Biochemist: The target is the Fusobacterium trimeric autotransporter adhesin YadA-like C-terminal membrane anchor domain-containing protein.

Target sequence: MKNKSVLEEHNQKIVKNESEIGELRTNVENNYYTKEDTYSKVEVNTQLETKVDKKEFHDYQNDVKKEMETSKSELRTEVNTQLDTKVDKKEFYDYQNDVKKDIENTKSELRHVGSLSAALSGLHPMQYDKNNPNQVMASLGSYKDKQAVAVGLTHYFKENLMMTGGIALADDKKVKTMASLGITYKFGKGGESSEDEDLKKMVQAQAQEIQEMKEQLRVLMSK

Starting minibinder: SSDDIEEYREEFEELIEELEEFAEEAEELDSEELKQFARQLLEVAKPMYELVKDNETYLRLALEAFREVLKFMRDWVREYKRRKRRRS

The predicted pose of the binder on its target:
């Protein structure tokens, strides 16, 4: 009779245990992650071995950022220092073009000076003629690609004393006109013997003519 | 341009006529120097024209040069007449 009562007690414990196991299973299933939803100790340790300390990483990031800012600042300073030794490219090329233009203009002006001078050099008085002491002269001048024309006047005061004046014109607004004024005295006797008196008279007359020609040239050159 | 050179030729031929008129006007002066310069300017201008008439640059420059000399001589004649009137 004791054996039947013990079996019944054990059966009640089995039923209670099965119910408690069922409740525990449900609680675990609802409130805990499965093994498949969790990392193992090996998995966690493996992941941690691939990681660096967050503070150490952020300190490194800040160090790199500071180094980059320092390098940028140093580079900016070096570039600006080099730029201070340079002239702006546009300003330099503008200056080059201005100088080239001035050189070409100067060359053109010099060629006009050459043609003007050549034209004036072509004005040659003929010999003294007692009946025709005045002469008009004209000439052409050329130098390289530039041309000029000159016209001149000669006055003989006597056989051994004369004055020549001339103007030359070129085809240029800046170097347009060139003038000359000259006095020629031929040494020796012009026929009569009193050179000192003749020379004195001629110098006085010539001084007057020079003053008149200077005034006329001043007016011509003021145009 | 050949059109421009023909215009300058016509202008130079007109200038020669002006120089002829000036030389005639100068013959009325009592200054032998001004008479001689007026005639000689004309006598030089004619051969200069024949020398330059086929070159536009020389023709234009010669035209300008002789015009300036004619203007100068006309100013000289005007001043000569003014000085002569003041003396009288």
């Amino acid at each position: 009779m004791k054996n039947k009562s013990v079996l019944e007690e054990h059966n009640q414990k089995i039923v209670k245990n099965e119910s408690e196991i069922g409740e525990l299973r449900t609680n675990v299933e609802n409130n805990y992650y499965t093994k498949e939803d969790t990392y193992s100790k090996v998995e966690v340790n493996t992941q941690l071995e691939t990681k660096v300390d967050k503070k150490e990483f952020h300190d490194y990031q800040n160090d790199v950022k500071k180094e980059m800012e320092t390098s940028k600042s140093e580079l900016r300073t070096e570039v600006n220092t080099q730029l201070d030794t340079k002239v702006d490219k546009k300003e330099f090329y503008d200056y080059q073009n201005d100088v080239k233009k001035d050189i070409e203009n100067t060359k053109s002006e010099l060629r006009h000076v050459g043609s003007l001078s050549a034209a004036l050099s072509g004005l040659h008085p003929m010999q003294y003629d007692k009946n025709n002491p005045n002469q008009v002269m004209a000439s052409l001048g050329s130098y390289k690609d530039k041309q000029a024309v000159a016209v001149g006047l000669t006055h003989y005061f006597k056989e051994n004393l004369m004055m020549t004046g001339g103007i030359a014109l070129a085809d240029d607004k800046k170097v347009k006109t060139m003038a000359s004024l000259g006095i020629t005295y031929k040494f020796g006797k012009g026929g009569e013997s009193s050179e000192d008196e003749d020379l004195k008279k001629m110098v006085q007359a010539q001084a007057q003519e020079i003053q008149e020609m200077k005034e006329q040239l001043r007016v011509l050159m003021s145009k | 341009s050949s059109d421009d050179i023909e215009e300058y030729r016509e202008e130079f031929e007109e200038l020669i006529e002006e120089l002829e008129e000036f030389a005639e006007e100068a013959e009325e002066l009592d200054s032998e120097e001004l008479k001689q310069f007026a005639r000689q300017l004309l006598e030089v201008a004619k051969p200069m024209y024949e020398l330059v008439k086929d070159n536009e640059t020389y023709l234009r420059l010669a035209l300008e040069a002789f015009r300036e000399v004619l203007k100068f001589m006309r100013d000289w004649v005007r001043e000569y007449k003014r000085r002569k009137r003041r003396r009288s």

All structures and binding outcomes here come from computation, not measurement.

The first trial puts leucine in place of binder Tyr58, which rests against target Leu140, Gln147 and Val149 and hydrogen-bonds to the Gly141 backbone. Would that likely compromise the binder's hold?

Structural biologist: Yes, probably severely. No reliable bound arrangement emerges, suggesting that the smaller leucine cannot replace the aromatic ring. The starting design remains the parent, on which new mutations are made.

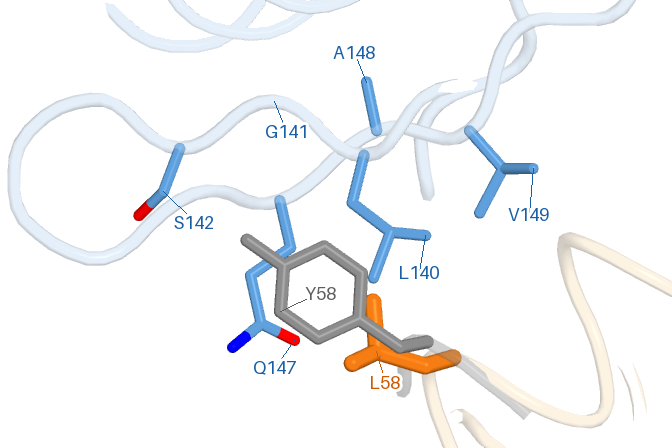
Leucine (orange) in place of binder Tyr58 (gray), with target residues including Leu140, Gly141 and Gln147 in blue. Each close-up shows one of several predicted models, with close polar atoms joined by dashes; the text goes by what most predictions agree on, which may be fewer bonds.

Biochemist: Does tryptophan in place of that Tyr58, together with tyrosine in place of Leu41, which grazes target Val136, give better affinity than the parent's?

Structural biologist: No, predicted affinity is about equal, so neither is kept. Trp58 meets target Leu140 and Gln147 without the Gly141 bond, while Tyr41 covers target Val136 and hydrogen-bonds to the Gly152 backbone. Binder Gln36 and Ala65 lose contacts. An aromatic ring may suffice at 58, though Tyr41 could be compensating.

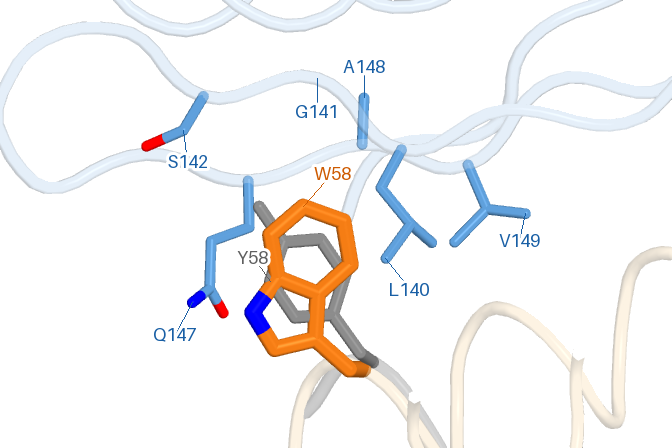
Tryptophan in place of Tyr58 near target Leu140 and Gln147, with the old binder overlaid on the new pose.

Biochemist: Binder Glu64 lies against target Leu169 and forms a salt bridge with Lys176. What's the effect of aspartate in its place?

Structural biologist: Neutral, as modelled, and the parent stays. The shorter acid loses the bridge and hardly reaches Leu169, so those contacts seem dispensable.

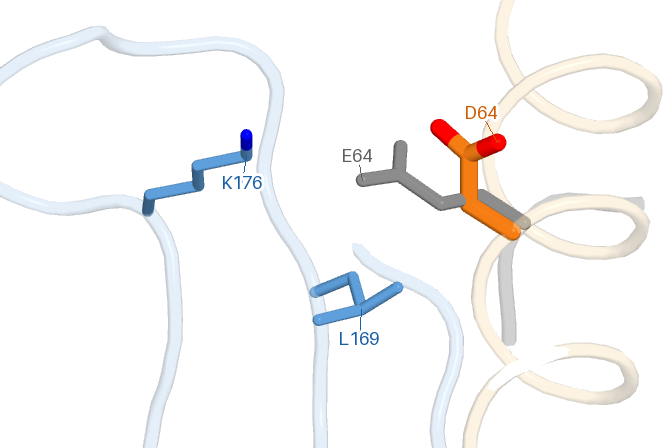
Aspartate in place of Glu64, with target Leu169 and Lys176.

Biochemist: Binder Glu68 only brushes target Ile167 and Leu220. Does tryptophan in its place compromise binding?

Structural biologist: No, it's predicted to match the parent, and isn't adopted. The ring settles against target Ile167, Leu217 and Leu220, but covering this hydrophobic patch apparently brings no net benefit.

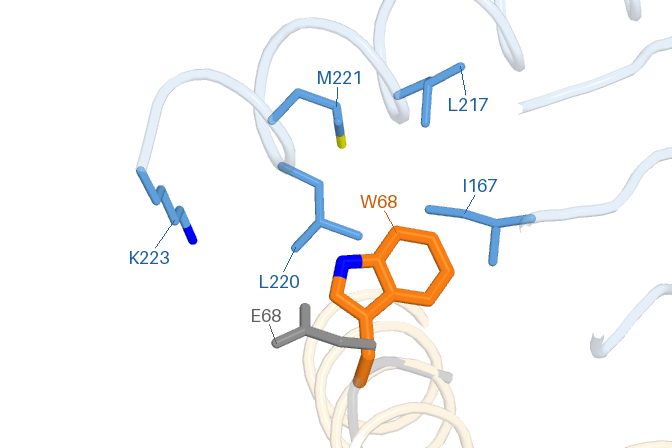
Tryptophan in place of Glu68, with target Ile167, Leu217 and Leu220.

Biochemist: Binder Arg60 makes a salt bridge with target Asp171. Is binding preserved with tyrosine in its place?

Structural biologist: Yes, essentially preserved in the prediction, leaving the parent unchanged. Tyrosine only skims target Asp171 and Val175. The lost bridge may be worth little, as is common where water competes for the charges.

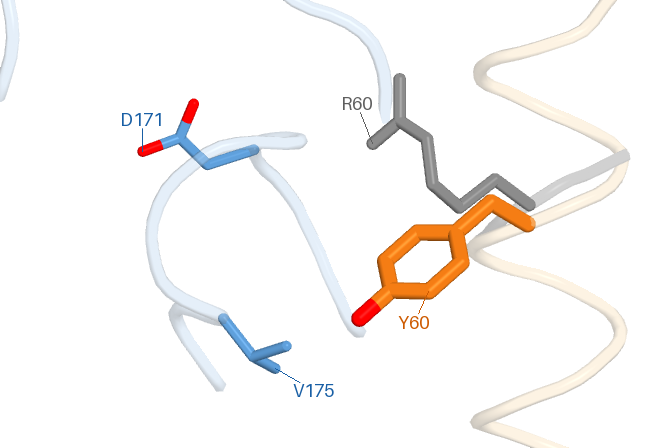
Tyrosine in place of Arg60, with target Asp171 and Val175.

Biochemist: Phe37, in the binder's second helix, contacts target Asn134 and Leu153. Is a variant with tryptophan in its place predicted to bind more strongly?

Structural biologist: Yes, it appears to. Trp37 keeps both contacts and adds target Val136, while binder Tyr58 gains target Ala148. The larger ring probably covers the hydrophobic face of these strands more fully. This becomes the parent.

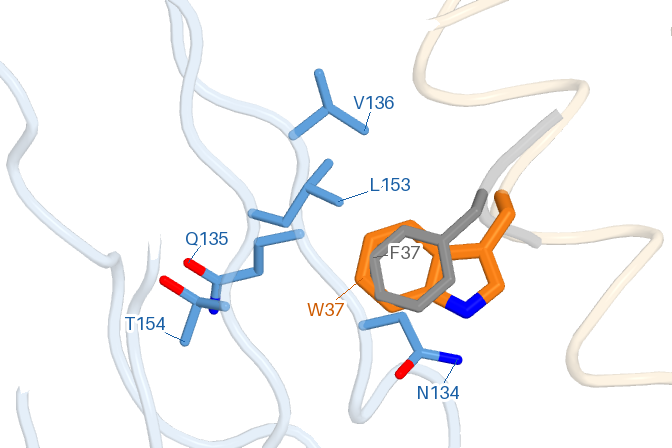
Tryptophan in place of Phe37, with target Asn134, Val136 and Leu153.

Biochemist: Glu32, in the same helix, has no lasting target contact. Would leucine in its place likely compromise the hold?

Structural biologist: Unlikely; the computed hold stays about the same. Leucine doesn't engage the target either, which probably explains why. Glu32 stays.

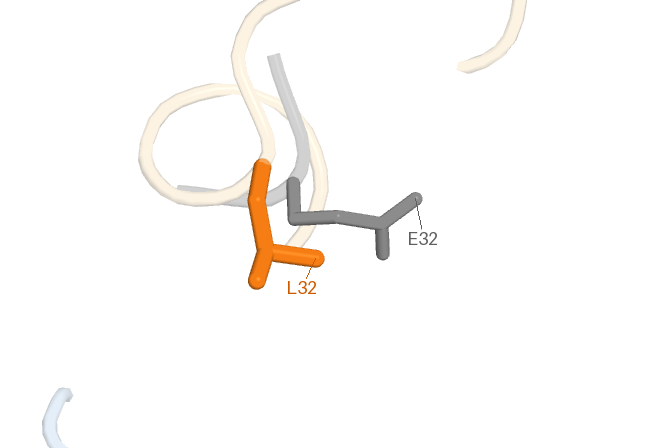
Leucine in place of Glu32, with no target residue near enough to draw.

Biochemist: In this parent, Tyr58 touches target Leu140, Gln147, Ala148 and Val149 and bonds to Gly141. Does leucine in its place compromise binding here?

Structural biologist: Yes, the predicted loss is large, and the mutation is dropped. Again no dependable pose forms, so Trp37 apparently cannot make up for the missing ring.

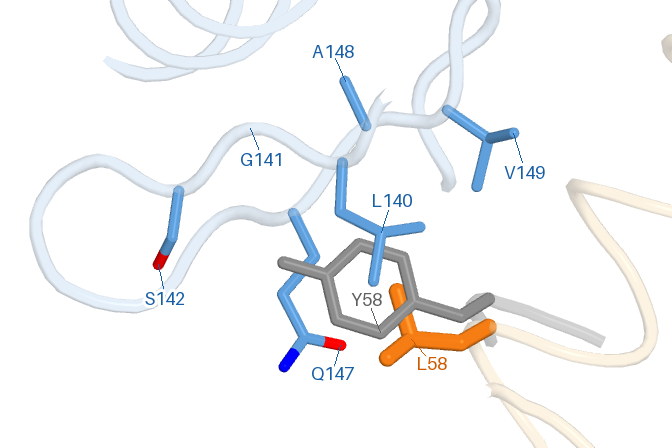
Leucine in place of Tyr58, with target Leu140, Gly141, Gln147 and Val149.

Biochemist: Binder Gln40 lies on target Val136 and hydrogen-bonds to its backbone and that of Asn134. What's the effect of glutamate in place of Gln40, plus asparagine in place of Tyr58?

Structural biologist: Strongly negative, by prediction, with no trustworthy pose, so neither is kept. Asparagine lacks the ring, and glutamate cannot donate hydrogen bonds as glutamine does. Either or both could be responsible.

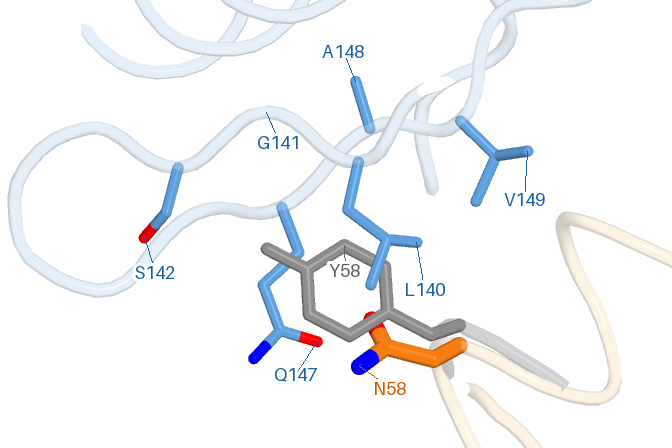
Asparagine in place of Tyr58, with target Leu140, Gly141 and Gln147.

Biochemist: Val69, in the binder's third helix, sits against target Val151. Is binding preserved with aspartate in its place?

Structural biologist: No, it's predicted to fall sharply, so valine stays. Aspartate scarcely meets Val151, binder Trp37 loses target Val136 and Leu153, and binder Gln40 loses its bond to Val136. Burying a charge on this hydrophobic surface is probably costly enough to unsettle the neighbouring helix too.

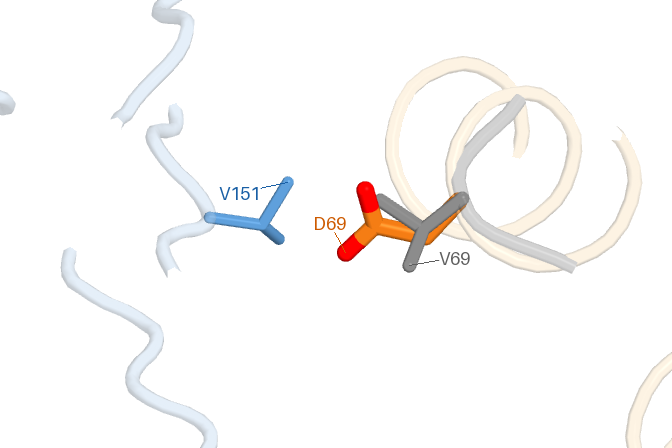
Aspartate in place of Val69, with target Val151.

Biochemist: Binder Asp75 makes no consistent target contact. Is a variant with glycine in its place predicted to bind more strongly?

Structural biologist: Yes, it appears stronger, and becomes the parent. Glycine doesn't engage the target either, but binder Trp76 now rests on target Leu153. The helix may adjust to allow this, though glycine usually destabilizes helices and the contacts don't establish the cause.

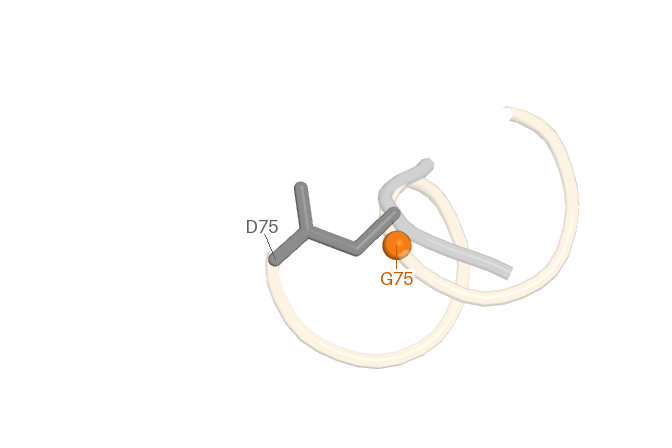
Glycine in place of Asp75, with no target residue close enough to show.

Biochemist: Binder Leu41 has only glancing contact with target Val136. Would phenylalanine in its place likely compromise the hold?

Structural biologist: Yes, the modelled hold weakens, so leucine stays. Phe41 meets target Val136 and Leu153, but binder Tyr58 loses target Val149, binder Ala65 loses target Leu169, and binder Gln36 switches its hydrogen bond from target Asn131 to Asn132. The ring may shift how the binder sits. Tyrosine was tolerated here, but it added a hydrogen bond and came with Trp58.

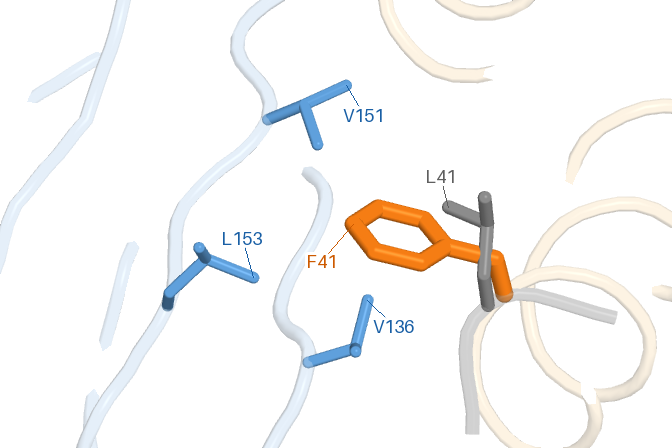
Phenylalanine in place of Leu41, with target Val136, Val151 and Leu153.

Biochemist: Binder Glu33 grazes target Asn134 and His155, while binder Leu61 contacts target Ala148, Val149, Leu169, Ala170 and Asp171. Does histidine in place of Glu33, with isoleucine in place of Leu61, give better affinity?

Structural biologist: Yes, better predicted affinity, and both enter the parent. His33 hydrogen-bonds to Asn134, and Ile61 keeps all of leucine's partners except Ala148. The new bond is a plausible cause, but this trial alone can't separate the mutations.

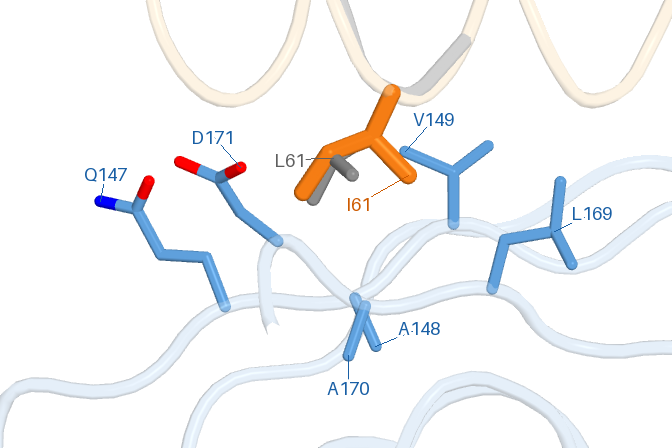
Isoleucine in place of Leu61 near target Val149 and Leu169, with the old binder overlaid on the new pose.

Biochemist: Ile61 now touches target Val149, Leu169, Ala170 and Asp171. Does putting leucine back in its place compromise binding?

Structural biologist: No, it's computed to match the parent, which keeps Ile61. Leucine regains target Ala148 to no clear advantage. Either hydrophobic side chain seems to serve, pointing to His33 as the source of the previous gain.

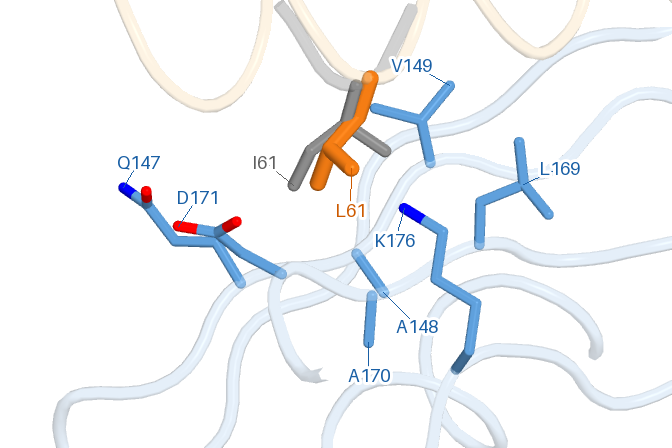
Leucine in place of Ile61, with target Ala148, Val149 and Leu169.

Biochemist: Binder Met48 lies across target Ala138, Ser139 and Leu140, and binder Tyr58 meets target Leu140 and Gln147 and bonds to Gly141. Is binding preserved with alanine in place of Met48 and arginine in place of Tyr58?

Structural biologist: No, it's greatly reduced in the prediction, and both are discarded. Ala48 has no stable contact, and Arg58 touches and hydrogen-bonds only to Gln147. Both positions release Leu140, which may explain the loss, though their shares are unknown.

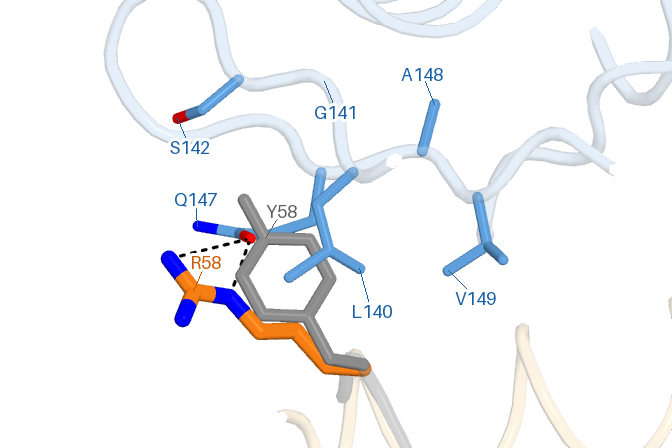
Arginine in place of Tyr58, with target Leu140, Gly141 and Gln147.

Biochemist: Which design comes out best overall?

Structural biologist: The one carrying His33, Trp37, Ile61 and Gly75. It is predicted to bind far better than the start, with a confidently modelled interface.

Final sequence: SSDDIEEYREEFEELIEELEEFAEEAEELDSEHLKQWARQLLEVAKPMYELVKDNETYLRIALEAFREVLKFMRGWVREYKRRKRRRS

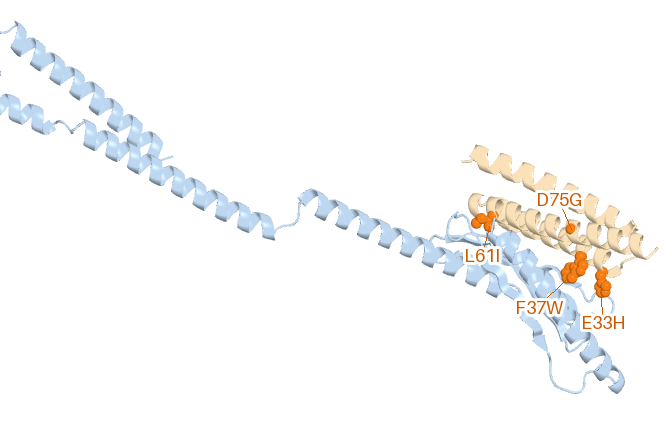
The final complex, with the target pale blue, the binder pale orange and side chains that differ from the start as orange spheres.

Biochemist: What does this target want from a binder?

Structural biologist: The predictions favor two helices laying hydrophobic side chains across the target's strands. That means tryptophan at 37 over target Val136 and Leu153, an aromatic such as tyrosine at 58 against target Leu140, leucine or isoleucine at 61 on target Val149 and Leu169, and a nonpolar residue such as valine at 69 on target Val151. They also favor histidine at 33, bonding to target Asn134, and glycine at 75, perhaps for its effect on binder Trp76. Binder Gln40 and Met48 are prudent to keep, though neither was changed alone.

The binder's salt bridges at 60 and 64 seem individually expendable, and added hydrophobic bulk at 32 or 68 brings no predicted gain. The changes to avoid are losing the ring at 58, aspartate at 69 and phenylalanine at 41.